Designing a minibinder for a peptidyl-prolyl cis-trans isomerase

The target, from Thermodesulfobacteriota: MRKVKLGDVVSIHCVGKLANGEVFESTEGGPPFQFQVGSPEIIPGLSEAVIGMAEGEEKEITLSPDKAFGERDERLVKVVPKDALSLDTEPQVGMMLNLVFNTEQGEVTVPATITNIDEENLTLDLNPPLAGETVTFYIKVVEIENGESPIITP

The 67-residue starting binder: SPGYYIMRQMLYQMVNAGKSKGPRVRISDDEAKEIIKDMKSVLKELKEELSEDELDIYDILMRLLKQ

The binder's first helix lies against target P40, E41, F69 and P128. A short strand forms backbone hydrogen bonds with target S86, N98 and V100, and the second helix covers target R75, L76, K78 and F101. All structures and binding outcomes here are computed, not measured.

Each round changes the reference, the best binder so far. Changed positions are always the binder's.

Round 1 changes S to E at position 28, against target A84, and D to N at 38, which salt-bridges target K78. Is binding compromised? No, it is predicted to stay intact. Binder E28 keeps its backbone bond to A84, and N38 hydrogen-bonds to target R75. Binder E31 takes over the K78 bridge, perhaps compensating.

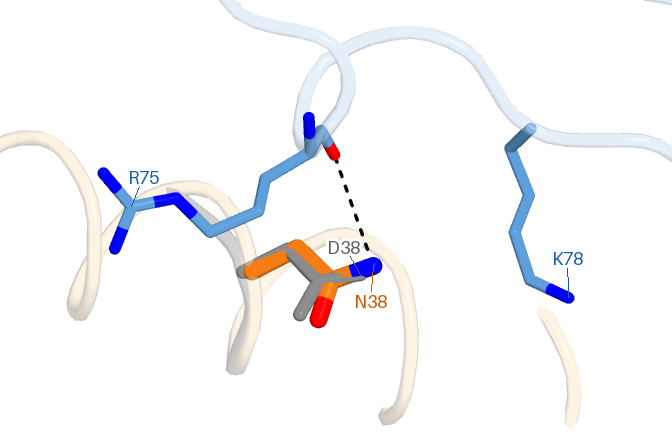
D to N at 38 near target R75 and K78, with the old side chain gray, the new orange and target residues blue. The close-ups each come from a single predicted structure, whose polar contacts are dashed; the text follows the consensus of the predictions, so the two can differ.

Round 2 changes I to T at position 6, against target G70 and P128, and E to D at 45, paired with target R75. Does the grip weaken or strengthen? Neither, by prediction. Binder T6 only grazes G70, while D45 keeps the bridge and no longer crowds the like charge of target D73.

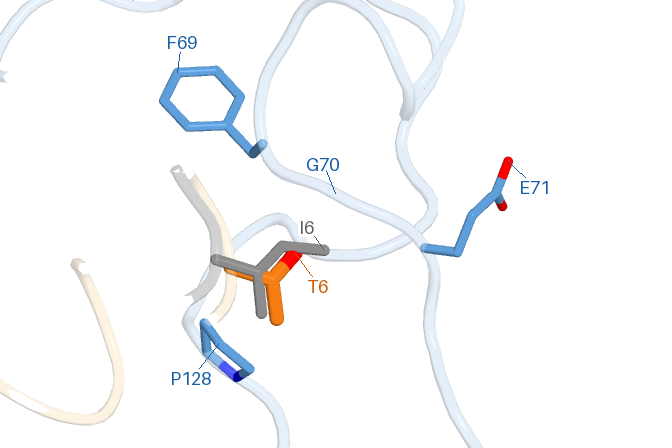
I to T at 6 near target G70 and P128.

Round 3 changes Y to I at position 5, against target I43 and F69, and I to Q at 6, against target G70 and P128. Is this a worse binder than the reference? No, it is predicted to bind better, and becomes the reference. Binder I5 retains only I43, while Q6 keeps its packing and hydrogen-bonds to the backbone of target F69 and E71. A long amide plausibly suits this loop, though neither change is tested alone.

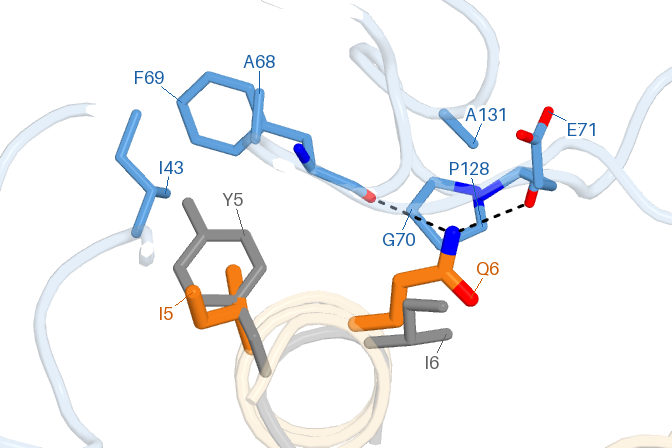
Y to I at 5 and I to Q at 6 near target I43, F69 and E71.

Round 4 changes E to R at position 31, against target V80 and P81, and D to E at 38, paired with target K78. Does this strengthen or weaken the complex? The prediction is neither. Binder R31 packs as before, suggesting charge matters little there. Binder E38 loses the bridge, but E34 picks it up.

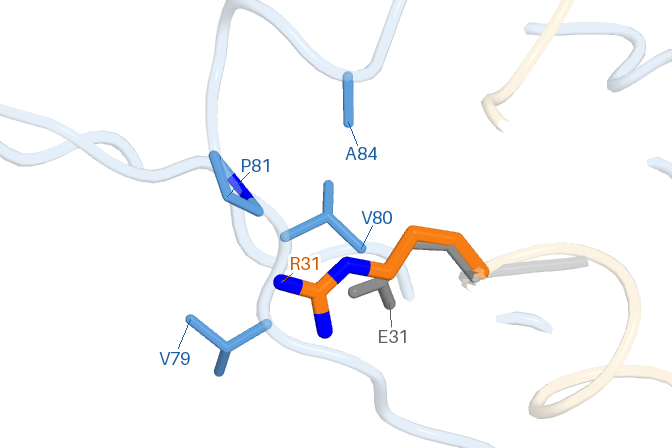
E to R at 31 near target V80 and P81.

Round 5 changes P to K at position 23, against target L97, and S to N at 51, which has no lasting contact. Help, hindrance or neither? Neither, really, as modelled. Binder K23 salt-bridges target D88, meets L87 and adds a backbone bond to M96, something proline cannot donate. Lost packing on target L97 may offset this.

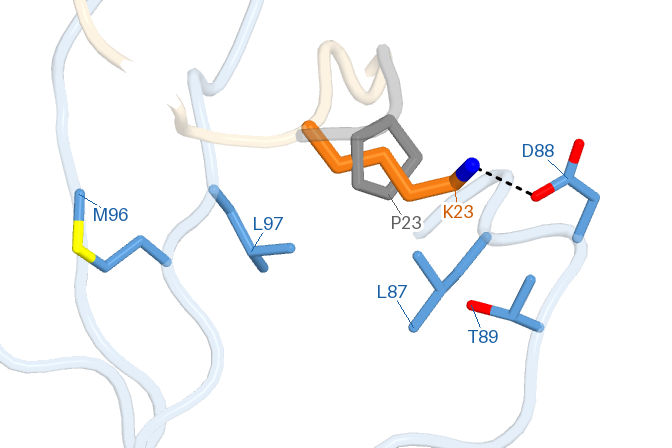
P to K at 23 near target L87, D88 and M96.

Round 6 changes P to S at position 2, against target P44 and D66; P to K at 23, against target L97; and S to E at 41, hydrogen-bonded to target R75. Does binding suffer? No, it is predicted to strengthen, and all three changes enter the reference. Binder K23 repeats its round 5 contacts, while S2 and E41 only brush the target. Elsewhere, binder I27 gains target L99, and K66 gains target Q105 and G106. Since K23 brought no gain earlier, the credit stays with the combination.

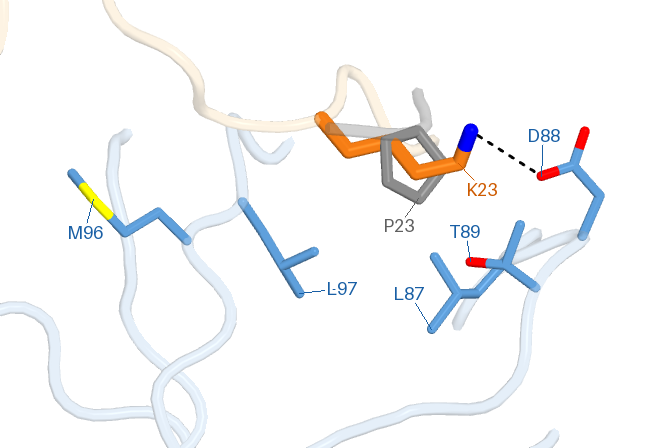
P to K at 23 beside target D88, M96 and L97.

Round 7 changes A to M at position 17, whose backbone bonds to target N98; I to Y at 36, against target F101; and E to D at 41, grazing target R75. Is the grip weaker or stronger? Weaker, by prediction. Binder M17 spreads over target N98 and T109 to P111 without that bond, Y36 adds target T103, and D41 remains marginal. The added packing leaves the decline unexplained.

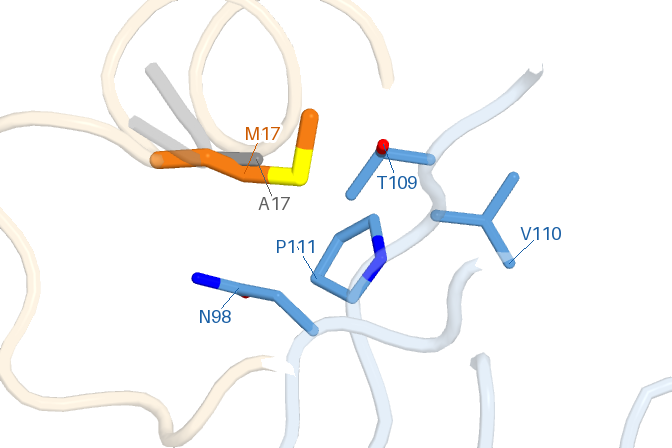
A to M at 17 near target N98 and P111.

Round 8 changes R to A at position 8, hydrogen-bonded to the backbone of target P40, and E to H at 34, grazing target K78. Does it bind worse than the reference? Yes, it is predicted to. Binder A8 loses contact, while H34 stays peripheral. Losing arginine's reach to the backbone is the likelier cause.

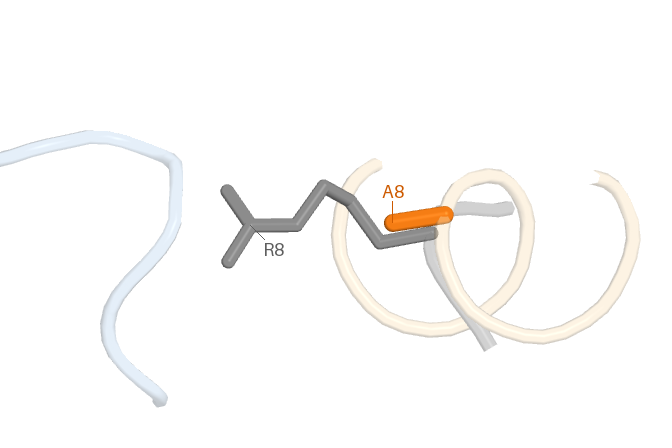
R to A at 8, with the old binder laid onto the new pose and no target residue close enough to draw.

Round 9 changes R to F at position 8, bonded to target P40; A to D at 17, bonded to target N98; and V to T at 25, against target L85, S86 and L87. Is the complex strengthened or weakened? The modelled complex is weakened. The binder shifts: F8 lies on target L76 and P128, D17 loses contact, and T25 keeps its backbone bonds. Losing R8 may again matter, as may a polar side chain among leucines.

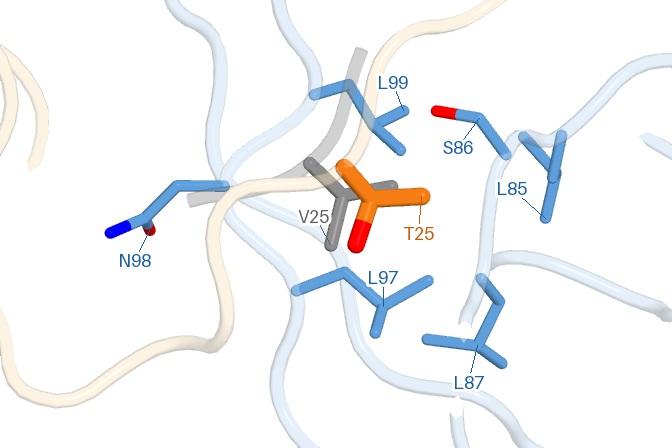
V to T at 25 near target L85 and L87.

Round 10 changes R to M at position 26, salt-bridged to target E107, and S to L at 28, against target A84. What is the verdict? Neither help nor hindrance is predicted. The bridge goes, but binder M26 and L28 keep their backbone bonds to target S86 and A84, which probably matter more.

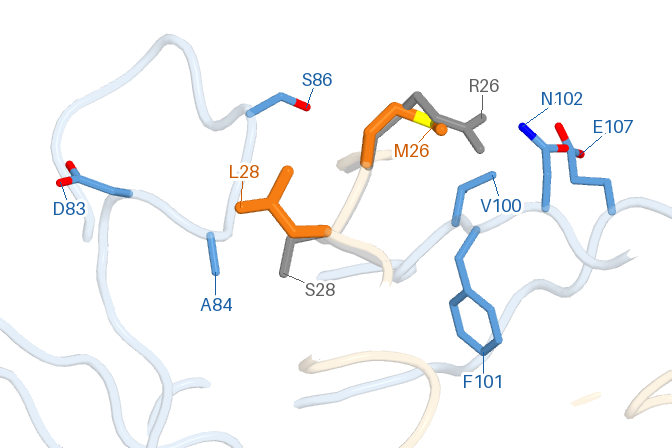
R to M at 26 and S to L at 28 near target A84, S86 and E107.

Round 11 changes R to E at position 26, touching target S86, V100 and E107, and I to V at 36, against target F101. Is binding compromised? No, predicted binding holds. Binder E26 keeps only its bonds to S86, again suggesting a backbone role, and the smaller V36 still reaches F101.

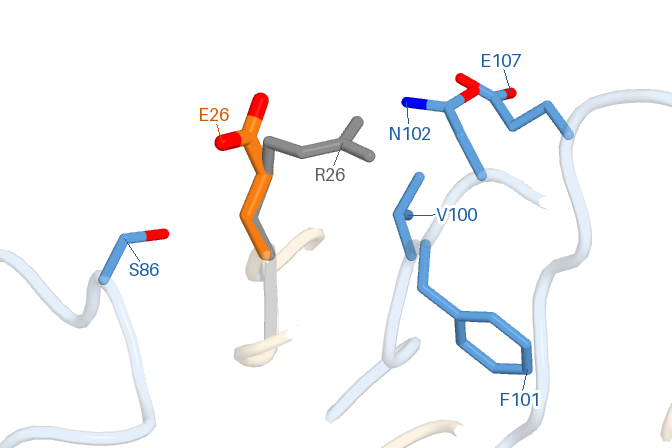
R to E at 26 near target S86 and E107.

Round 12 changes S to N at position 2, grazing target D66 and E71; M to L at 14, grazing target T109 to P111; and D to L at 38, paired with target K78. Does the grip loosen or tighten? It is expected to loosen. Binder N2, L14 and L38 rest on target D66, V110 and K78 respectively. Binder E31 replaces the lost bridge, so the cause may lie elsewhere, as M10 loses target P128.

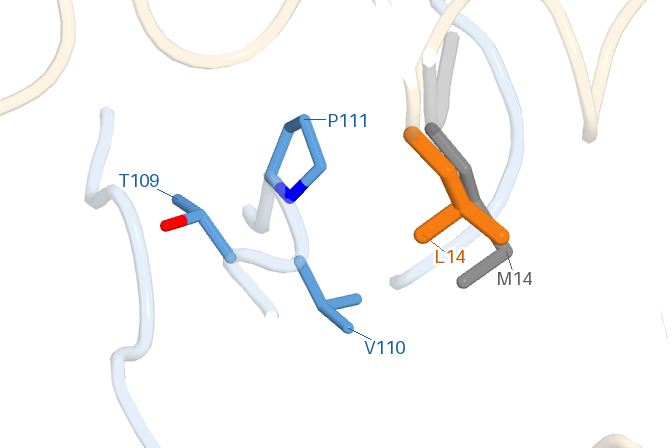
M to L at 14 near target V110.

Round 13 changes Q to M at position 13, against target P128 and P129, and L to H at 65, grazing target V108 and V110. Is this binder worse than the reference? Yes, far worse by prediction. Binder M13 moves to target P111, H65 makes no lasting contact, and neighboring K66 loses target Q105 and G106. Histidine may unsettle the binder's last helix, but neither change is isolated.

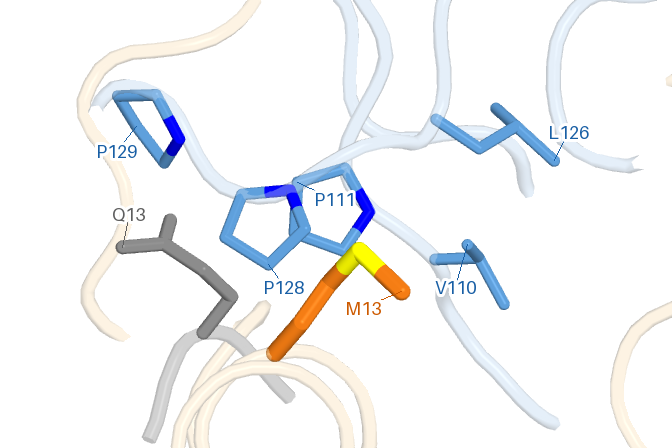
Q to M at 13 near target P111, P128 and P129.

Round 14 changes Q to R at position 6, against target E71; R to M at 26, paired with target E107; and I to E at 35, against target K78 and L126. Does this strengthen or weaken the complex? It greatly weakens predicted binding. Binder R6 hydrogen-bonds to target E71 and N127, and M26 behaves as when tolerated in round 10. Binder E35 puts a charge against hydrophobic target F101 and L126, a likely cost, though R6 may contribute.

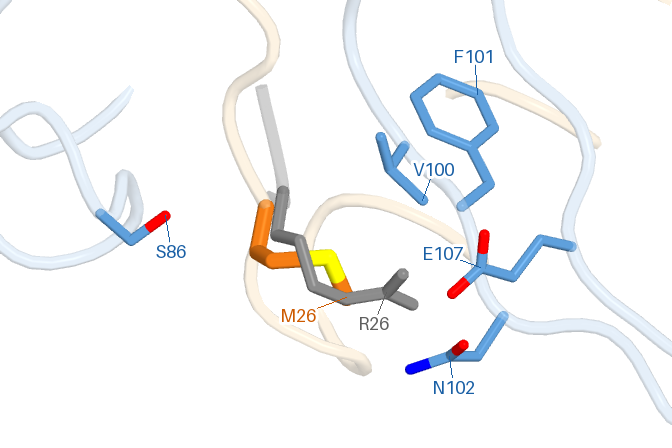
R to M at 26 near target V100 and E107.

Round 15 changes E to M at position 34, grazing target K78, and M to R at 39, against target L76 and V110. Help, hindrance or neither? The prediction says neither. Binder M34 stays peripheral. Binder R39 keeps L76 and trades V110 for a hydrogen bond to the backbone of target L126, perhaps an even exchange.

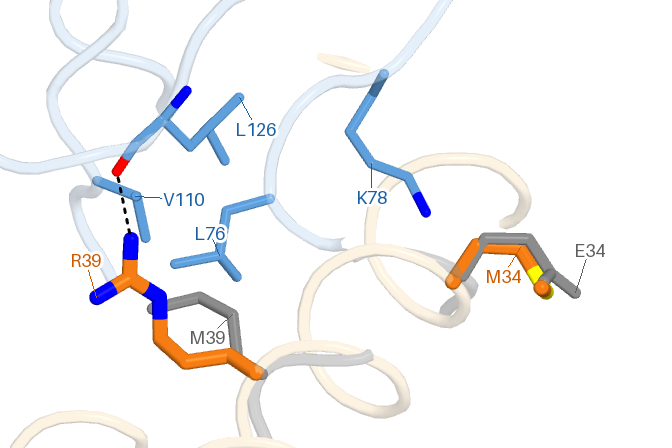
E to M at 34 and M to R at 39 near target L76, K78 and L126.

Round 16 changes R to P at position 24, paired with target E107; S to W at 28, against target A84; and E to I at 31, against target V80 and P81. Does binding suffer? No, it is modelled as intact. Binder P24 loses the bridge, I27 loses its backbone bond to target V100, and I31 keeps only V80. Binder W28 spreads onto target P81 and D83, possibly compensating.

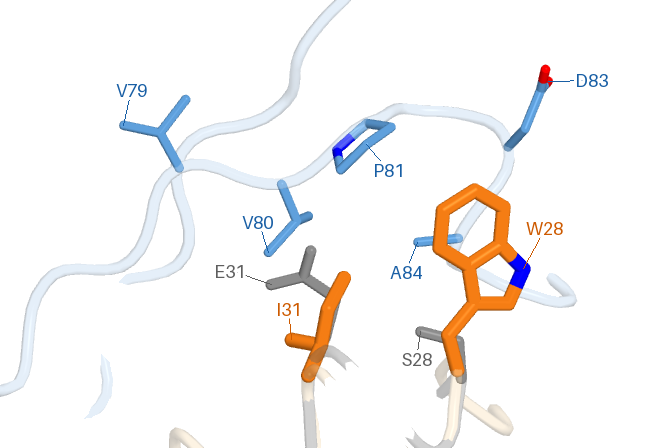
S to W at 28 and E to I at 31 near target V80, P81 and A84.

Round 17 changes Q to S at position 13, against target P128 and P129; A to Y at 17, bonded to target N98; and I to F at 27, against target L85, L99 and F101. Is the grip weaker or stronger? The predicted grip is essentially unchanged. Binder S13 keeps P128, Y17 lies on target M96, P111 and P129, and F27 adds target V80, A84 and L124. There seems to be room for rings, without a net reward.

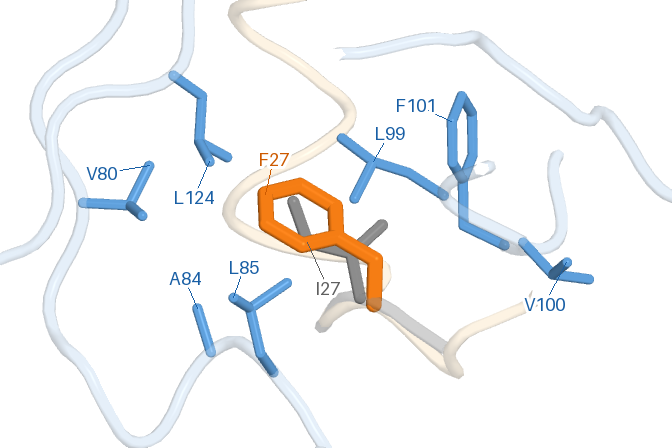
I to F at 27 near target V80, L85, F101 and L124.

The best design comes from round 6 and is predicted to bind better than the start, carrying binder S2, I5, Q6, K23 and E41: SSGYIQMRQMLYQMVNAGKSKGKRVRISDDEAKEIIKDMKEVLKELKEELSEDELDIYDILMRLLKQ

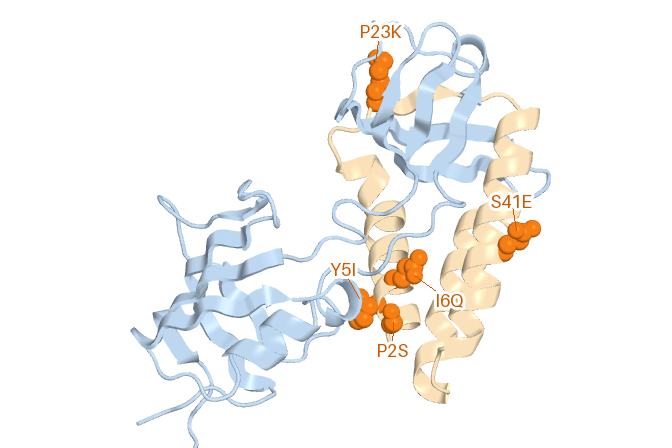
The final complex, with the target pale blue, the binder pale orange and side chains that differ from the start as orange spheres.

The predictions favor a binder strand at positions 23 to 26 that bonds to the backbone of target M96, N98, V100 and S86, with hydrophobic side chains at 25, 27, 35 and 36 covering target L85, L87, L99, F101 and L126. In the first helix, they favor Q at 6 beside target E71, R at 8 reaching target P40, and contact from 13 to target P128. Binder positions 24, 26, 28 and 31 accept varied side chains, and the salt bridges to target E107 appear dispensable.

They argue against removing binder R8, placing an acid at 35 or putting histidine at 65, although each warning rests on combined changes. Extra bulk and extra contacts do not reliably improve predicted binding.